The target was D-cysteine desulfhydrase from Actinomycetota.

Target sequence: MIAPVSLGTWPTPLEAAPRLAARLGLAELWFKRDDLNGLGGGGNKIRKLQYTCAEALAVGATTVITSGAPQSNHARLTAAAAARLGLACVLVLDGPPPDDQRGNLLLDGLAGAEIVWGGHRPLAEVVAHEAETRSAYLIPFGGTSPASTQGYVDCGRELRAQVPDVEAAEVVVALGSGGTMAGLVRELGAERVIGVSVGAVPDPRATVAGLLVGEVEPDALRIDGSQVGAGYRTFTDAARAALETTARDEGVFLDPTYTGRAMAALLAGSFPHGDRVIFLHTGGLPGLFGHPQV

Starting binder sequence: MKKVKLTEEELKEVYKEAKKAAKEAVDEYPSLTEEPDYSVVLHKLWDRGISGPVLSLPKIYLQLRKYIREEMEKR

In silico complex, binder last:
């Protein structure tokens, strides 16, 4: 097993949220602050990039390349990781260039990434061609890889050390591509982890079960689908209310796509849970400033 | 990335395993019209001992996506 490179400040904080806990009628609510790991504006992708970048360095890569949407947190954090490690970074971004450079896209530029716009072309073909032409190390779309799931096994181990009787608590996490939930389930057990789907994949249950490679039955996974709304790109009214409530109660800023939806599900009471909840803040705040419906 | 080189025999074996993993991922996926996520197939190949740097080769990346599409078309 390859040792990860260190790209953040670890462990990330576990912070009590007493006003929001009172609002929810919970005995305890904690934020696990993976948004505060320090690099590039923070977020969950740093944990997996520590393994992915270690792999790239081990084979002598001097350039990394990945793909994503213009407001991809994965793309932004790949650019920041590359900068920290002295690697060149190429981002193949979907669609035509937007009129303005906001949010994650602004940070991509600040980190010195070279942007290649995919236009109407199949993004996988563009990124593979650019990787070959540049002899760049290709990090797959979304940044999820087998080694990168270990980053959220590591997070689960941090939680075991930080939370008294973690076996009596439940983790609520935004469910995007599924790697974060998969790693937490592997470490903590399926009964301890609730994923809130954001509409990023067509079948989140099958996806997370597949990432676990038969270790967990799909029906054992706890997944809430109530917050997708009109689709992945929609800033729902419930997510907007969750951003306002969380900011006003605790001074914590959530994003419109991931953490906002996860909190909206918790506020709505849309899934059963116990009295001790850990809300995993996966980051994504730059996306608030770049969201087209903001 | 000069350090990630495969012989023709090694590449054929990777493609053989990739085709098997793509079929497994498609067979396990409930939708008849939507593809399983590419990352699921990566996890299956990793579990079979195919390393991350090999899975990051552009030609393997493209071929694996092609196998997934071919398996979907059989449904």
């Amino acid at each position: 097993m390859i040792a990860p490179v260190s790209l953040g400040t670890w462990p990330t904080p576990l912070e009590a949220a007493p006003r929001l806990a009172a609002r929810l009628g919970l005995a305890e609510l904690w934020f696990k602050r993976d948004d505060l790991n320090g690099l590039g504006g923070g977020g969950n992708k740093i944990r997996k990039l520590q393994y992915t970048c270690a792999e790239a360095l081990a084979v002598g890569a001097t350039t990394v390349i990945t793909s994503g949407a213009p407001q991809s947190n994965h793309a932004r954090l790949t650019a920041a990781a590359a900068a920290r490690l002295g690697l060149a970074c190429v981002l193949v971004l979907d669609g035509p260039p937007p009129d303005d450079q906001r949010g994650n896209l602004l940070l991509d530029g600040l980190a010195g990434a070279e942007i290649v716009w995919g236009g109407h072309r199949p993004l996988a073909e563009v990124v593979a061609h650019e990787a070959e032409t540049r002899s760049a190390y290709l990090i797959p779309f979304g940044g999820t890889s087998p080694a990168s799931t270990q980053g959220y096994v590591d997070c689960g181990r941090e939680l075991r050390a930080q939370v008294p009787d973690v076996e009596a608590a439940e983790v609520v996490v935004a469910l995007g591509s599924g790697g974060t939930m998969a790693g937490l389930v592997r470490e903590l057990g399926a009964e301890r982890v609730i994923g809130v789907s954001v509409g990023a994949v067509p079948d989140p249950r099958a996806t997370v079960a597949g990432l676990l490679v038969g270790e967990v039955e799909p029906d054992a996974l706890r997944i809430d689908g109530s917050q997708v709304g009109a689709g992945y790109r929609t800033f729902t009214d419930a997510a907007r209310a969750a951003l306002e409530t969380t900011a006003r109660d605790e001074g914590v800023f959530l994003d419109p796509t991931y953490t906002g939806r996860a909190m909206a599900a918790l506020l709505a009471g849309s899934f059963p849970h116990g009295d001790r909840v850990i809300f995993l803040h996966t980051g994504g705040l730059p996306g608030l400033f770049g969201h087209p419906q903001v | 990335m000069k350090k990630v080189k495969l012989t023709e025999e090694e590449l054929k074996e990777v493609y053989k395993e990739a085709k098997k993993a793509a079929k497994e991922a498609v067979d396990e996926y409930p939708s008849l019209t939507e593809e399983p996520d590419y990352s699921v197939v990566l996890h299956k190949l990793w579990d079979r001992g195919i390393s991350g740097p090999v899975l990051s080769l552009p030609k393997i990346y493209l071929q694996l996506r092609k196998y997934i599409r071919e398996e979907m078309e059989k449904r």

All structures and outcomes below reflect computed predictions of the interface, not laboratory measurements.

Trial 1 changed binder lysine 3 to glycine, lysine 44 to tyrosine and arginine 65 to tyrosine, and was predicted to be harmful. Gly3 formed a backbone hydrogen bond with target Val59, Tyr44 reached target Val213, and Tyr65 lay against target Ala124 as arginine had. Binder Pro30 left target Ala206, but this mixed picture did not clearly explain the decline. The starting design remained the baseline.

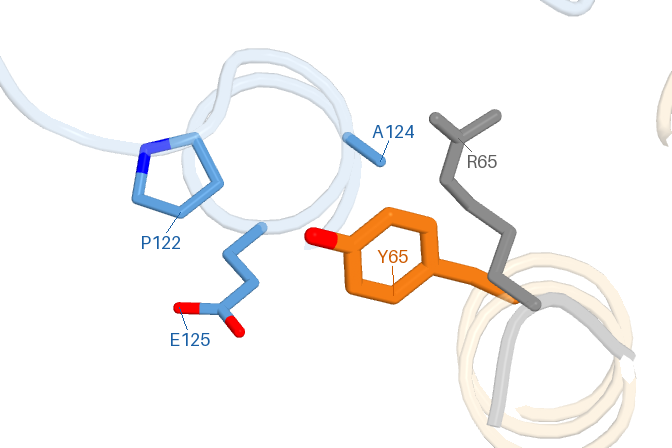
Arginine 65 to tyrosine near target Pro122, Ala124 and Glu125, with the old side chain gray, the new one orange and target residues blue. The close-ups each come from a single predicted structure, whose polar contacts are dashed; the text follows the consensus of the predictions, so the two can differ.

Trial 2 combined methionine 1 to phenylalanine, leucine 42 to phenylalanine and tyrosine 61 to arginine. Predicted affinity decreased sharply, and the binder could not be placed reliably. In the baseline, Met1 had rested near target Tyr137, Leu42 on target Pro140, and Tyr61 on target Ala124, Val127 and Leu138. A charge on that last, nonpolar patch may have been costly, although either phenylalanine could also have fitted poorly.

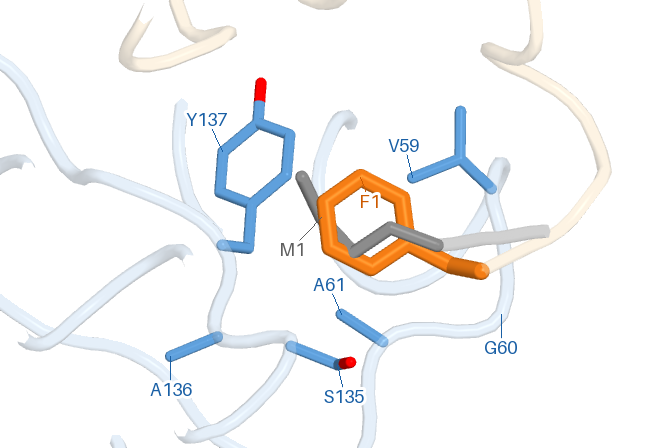
Methionine 1 to phenylalanine near target Ala61, Ser135, Ala136 and Tyr137.

In trial 3, valine 40 to alanine, tryptophan 46 to arginine and arginine 65 to methionine were predicted to be strongly deleterious. Ala40 lost valine's contacts with target Thr207, Gly210 and Leu211. Arg46 stayed on target Pro146 and added a salt bridge to target Glu55, while Met65 retained target Ala124. The ion pair apparently could not offset the lost hydrophobic packing.

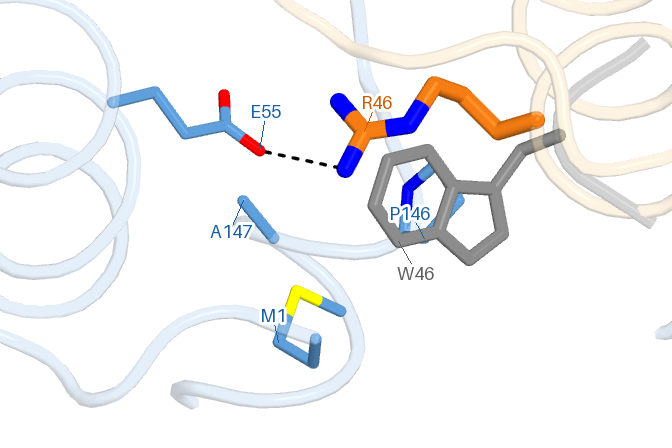
Tryptophan 46 to arginine near target Glu55 and Pro146.

Trial 4 introduced glutamate 34 to glutamine, proline 53 to leucine and leucine 62 to glutamate, which were expected to reduce affinity greatly. No dependable binding geometry emerged. Glu34 had touched target Pro202, Pro53 target Glu55 and Val59, and Leu62 target Glu125 and Ala128. Repulsion between binder Glu62 and target Glu125 was one plausible cause, and loss of the rigid proline another.

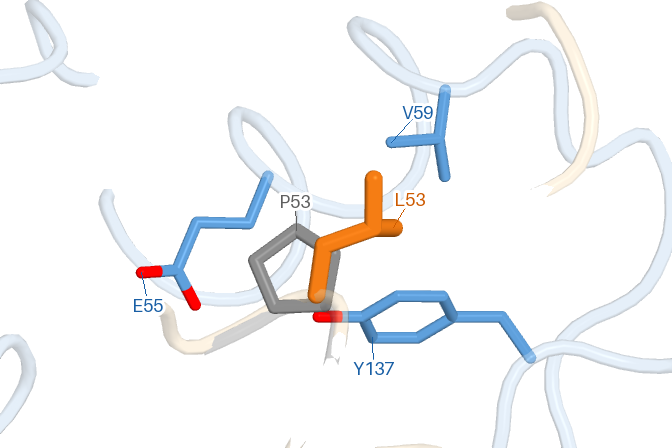
Proline 53 to leucine, superimposed on the earlier design's pose, near target Glu55, Val59 and Tyr137.

Trial 5 made a single mutation, arginine 65 to tyrosine, and predicted affinity decreased. The ring extended from target Ala124 to Pro122 and Glu125, but binder Val4, Pro30 and Glu34 lost contacts elsewhere. Arginine's positive charge may have suited the neighborhood of target Glu125 better than extra aromatic surface did.

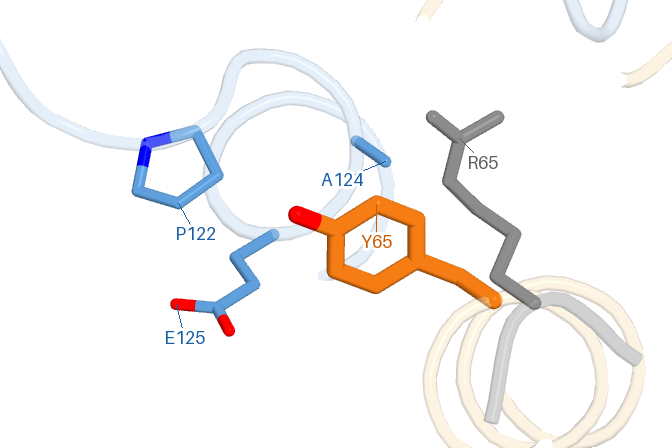
Arginine 65 to tyrosine beside target Pro122, Ala124 and Glu125.

Trial 6 changed lysine 3 to glycine, glutamate 28 to lysine and histidine 43 to phenylalanine, and was predicted to be beneficial. Phe43 exchanged histidine's hydrogen bond to target Thr149 for packing, kept target Ser145, Pro146 and Leu211, and added Thr144, suggesting that this site preferred a nonpolar ring. Gly3 again bonded to the backbone of target Val59, whereas Lys28 made no lasting contact. The individual effects were not separable, and all three mutations entered the baseline.

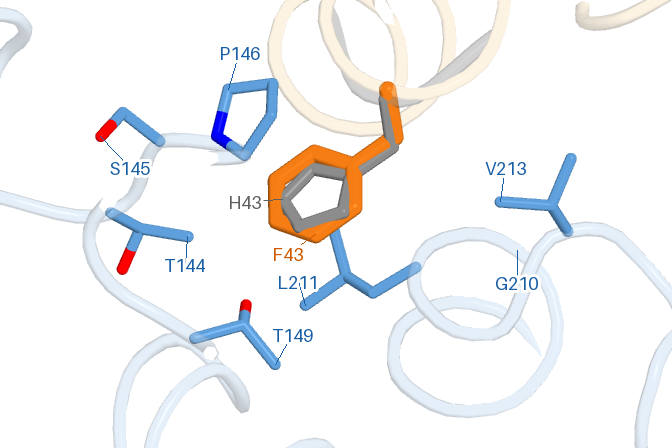
Histidine 43 to phenylalanine among target Thr144, Ser145, Pro146, Thr149 and Leu211.

With glutamate 35 to tyrosine, serine 56 to methionine and leucine 62 to methionine, trial 7 was expected to reduce affinity. Binder positions 35 and 62 kept their partners. Met56 gave up serine's hydrogen bonds to target Tyr137 and the Leu138 backbone and reached target Pro140, while binder Pro53 and Pro58 lost some packing. The longer side chain may have crowded this region.

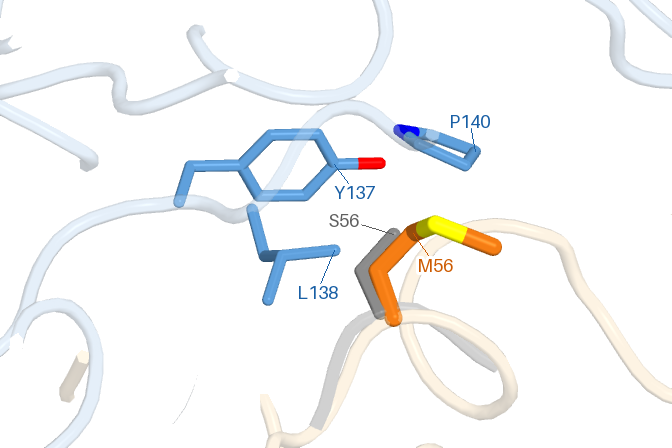
Serine 56 to methionine near target Tyr137, Leu138 and Pro140.

Trial 8 combined leucine 32 to valine, leucine 42 to methionine and proline 53 to serine, a set predicted to be very harmful. Val32 no longer reached target Ala206 and Thr207, and Ser53 left target Glu55 and only grazed Val59 and Tyr137. Position 42 shifted from target Pro146 to Pro140 and Ser145. Reduced packing at positions 32 and 53 was a likely explanation.

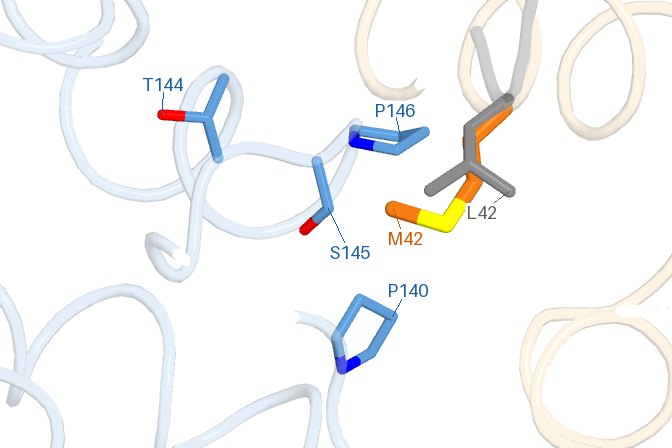
Leucine 42 to methionine near target Pro140, Ser145 and Pro146.

Trial 9 changed only aspartate 37 to tyrosine, and predicted affinity increased. Neither residue consistently touched the target, so the contacts did not explain the gain. Tyr37, in the binder's second helix, was carried forward.

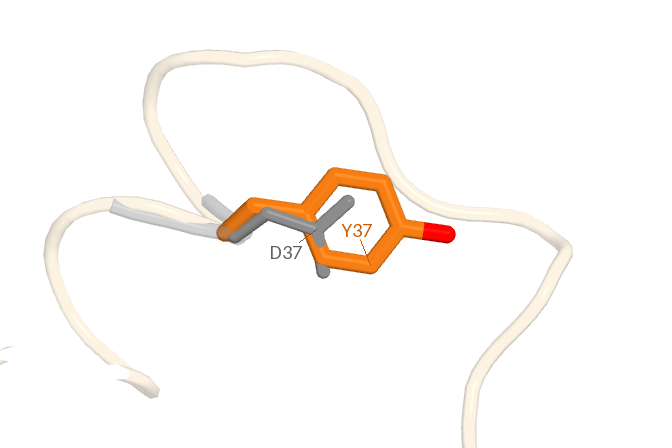
Aspartate 37 to tyrosine, with no target residue close enough to draw.

In trial 10, glycine 3 to threonine, leucine 32 to histidine and valine 40 to histidine were predicted to be highly deleterious. Thr3 had no stable partner, and His40 kept target Gly210 while adding Val213. His32 traded target Asp203 and Ala206 for Pro202, and neighboring binder Ser31 lost its hydrogen bond to target Asp203. Disruption of this loop may have outweighed new backbone bonds at the binder's N-terminus.

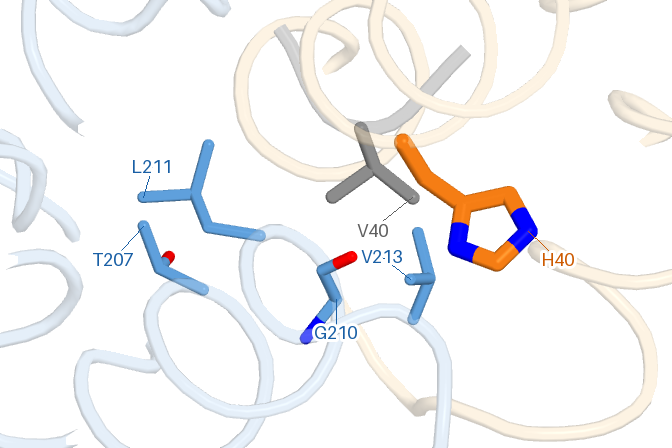
Valine 40 to histidine near target Gly210, Leu211 and Val213.

Trial 11 introduced glycine 3 to tyrosine, leucine 32 to tryptophan and tyrosine 38 to aspartate. Predicted affinity decreased steeply. Tyr3 spread over the target around Val59 and Ser135, and Trp32 added a hydrogen bond to target Asp203, but Asp38 left target Pro140 for Phe141. Replacing a ring with a carboxylate beside these nonpolar residues may have been costly, and the bulky additions may have displaced binder Met1, Val4 and Tyr29, which all lost contacts.

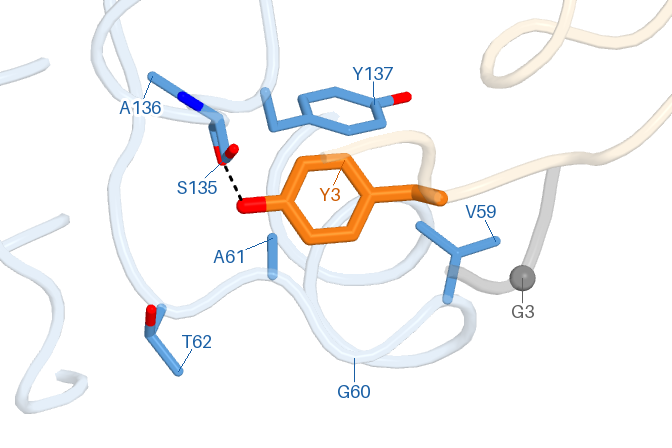
Glycine 3 to tyrosine near target Val59, Ala61, Ser135 and Tyr137.

Trial 12 combined serine 31 to threonine, lysine 44 to tyrosine and serine 56 to alanine, and was expected to enhance affinity. Thr31 preserved the hydrogen bond to target Asp203, and Tyr44 settled against target Val213, which lysine had only brushed. Ala56 stayed on target Tyr137 without serine's hydrogen bonds, suggesting that they were dispensable and that any penalty from methionine had come from its size. All three mutations joined the baseline.

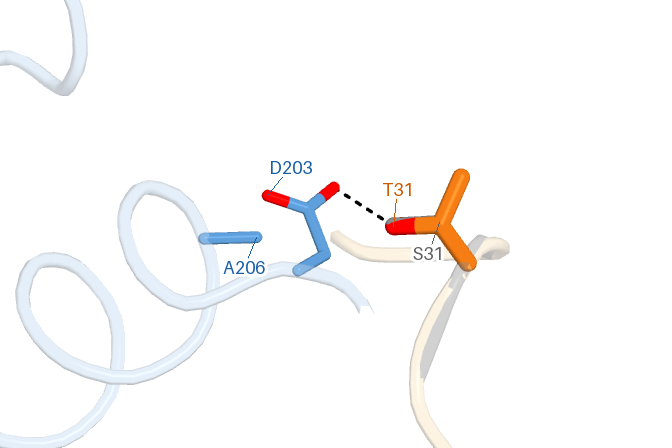
Serine 31 to threonine near target Asp203 and Ala206.

Trial 13 changed leucine 32 to serine, glutamate 35 to aspartate and arginine 65 to glutamate, and was predicted to be severely harmful. Ser32 lost target Asp203, Ala206 and Thr207, Asp35 lost target Phe141, and Glu65 scarcely reached target Ala124. Binder Thr31 also released target Asp203. The shorter side chains probably loosened the interface, and target Glu125 may have repelled binder Glu65.

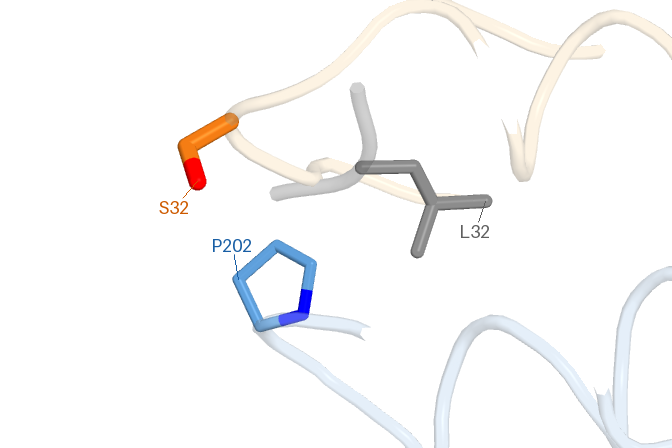
Leucine 32 to serine near target Pro202, with the old binder superimposed on the new pose.

In trial 14, tyrosine 29 to glutamine, tryptophan 46 to tyrosine and tyrosine 61 to phenylalanine decreased predicted affinity. Gln29 kept target Ala206 but lost Ala209 and Gly210, and Phe61 lost target Val127. Tyr46 retained target Met1 and Pro146. Thinner coverage of the target's helices plausibly accounted for the decline.

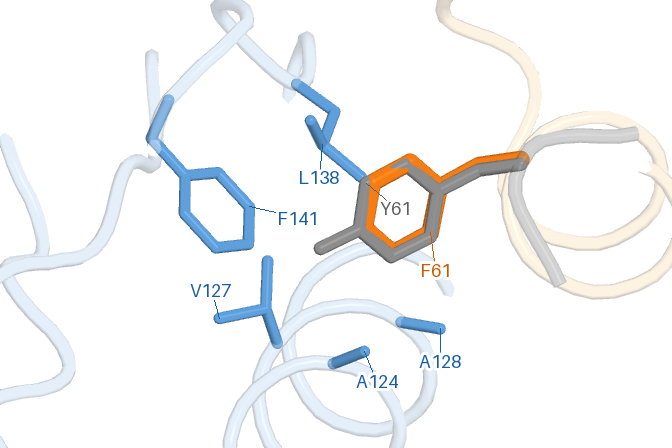
Tyrosine 61 to phenylalanine near target Ala124, Val127, Ala128 and Leu138.

Trial 15 introduced phenylalanine 43 to isoleucine, proline 58 to isoleucine and arginine 65 to aspartate, and was expected to reduce affinity greatly. The binder's placement became uncertain. Phe43 had occupied the site between target Pro146 and Leu211, Pro58 had lain on target Ala128, Ala131 and Glu132, and Arg65 on target Ala124. Losing either ring or reversing the charge could have been responsible.

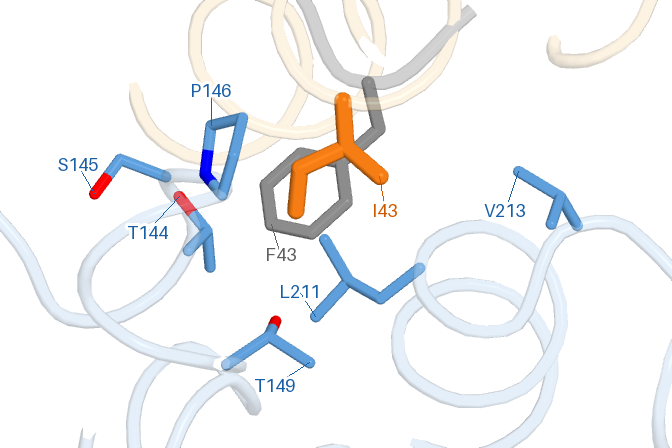
Phenylalanine 43 to isoleucine among target Thr144, Pro146, Thr149 and Leu211.

The best design came from trial 12 and was predicted to bind far better than the start. It carried Gly3, Lys28, Thr31, Tyr37, Phe43, Tyr44 and Ala56.

Final binder sequence: MKGVKLTEEELKEVYKEAKKAAKEAVDKYPTLTEEPYYSVVLFYLWDRGISGPVLALPKIYLQLRKYIREEMEKR

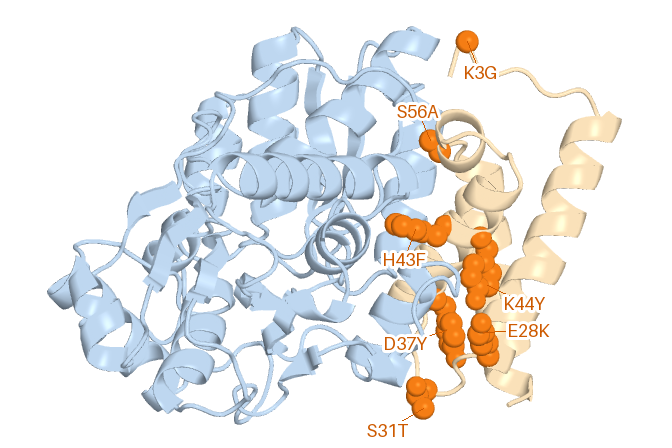
The final complex, with the target pale blue, the binder pale orange and side chains that differ from the start as orange spheres.

Overall, the predictions favored a largely nonpolar binder face, with Phe43 between target Pro146 and Leu211 and further aromatic residues at positions 29, 38, 44, 46 and 61, facing target Ala209, Pro140, Val213, Pro146 and Val127, respectively. They also favored leucine at binder position 32, a hydroxyl at 31 for target Asp203, valine at 40, small residues at 3 and 56, and prolines at 53 and 58. Most of these preferences were inferred from combined mutations; only tyrosine over aspartate at 37 and arginine over tyrosine at 65 were isolated. The predictions argued against replacing binder Leu32, trimming well-packed side chains, placing charges on nonpolar patches and bringing acidic residues near target Glu125.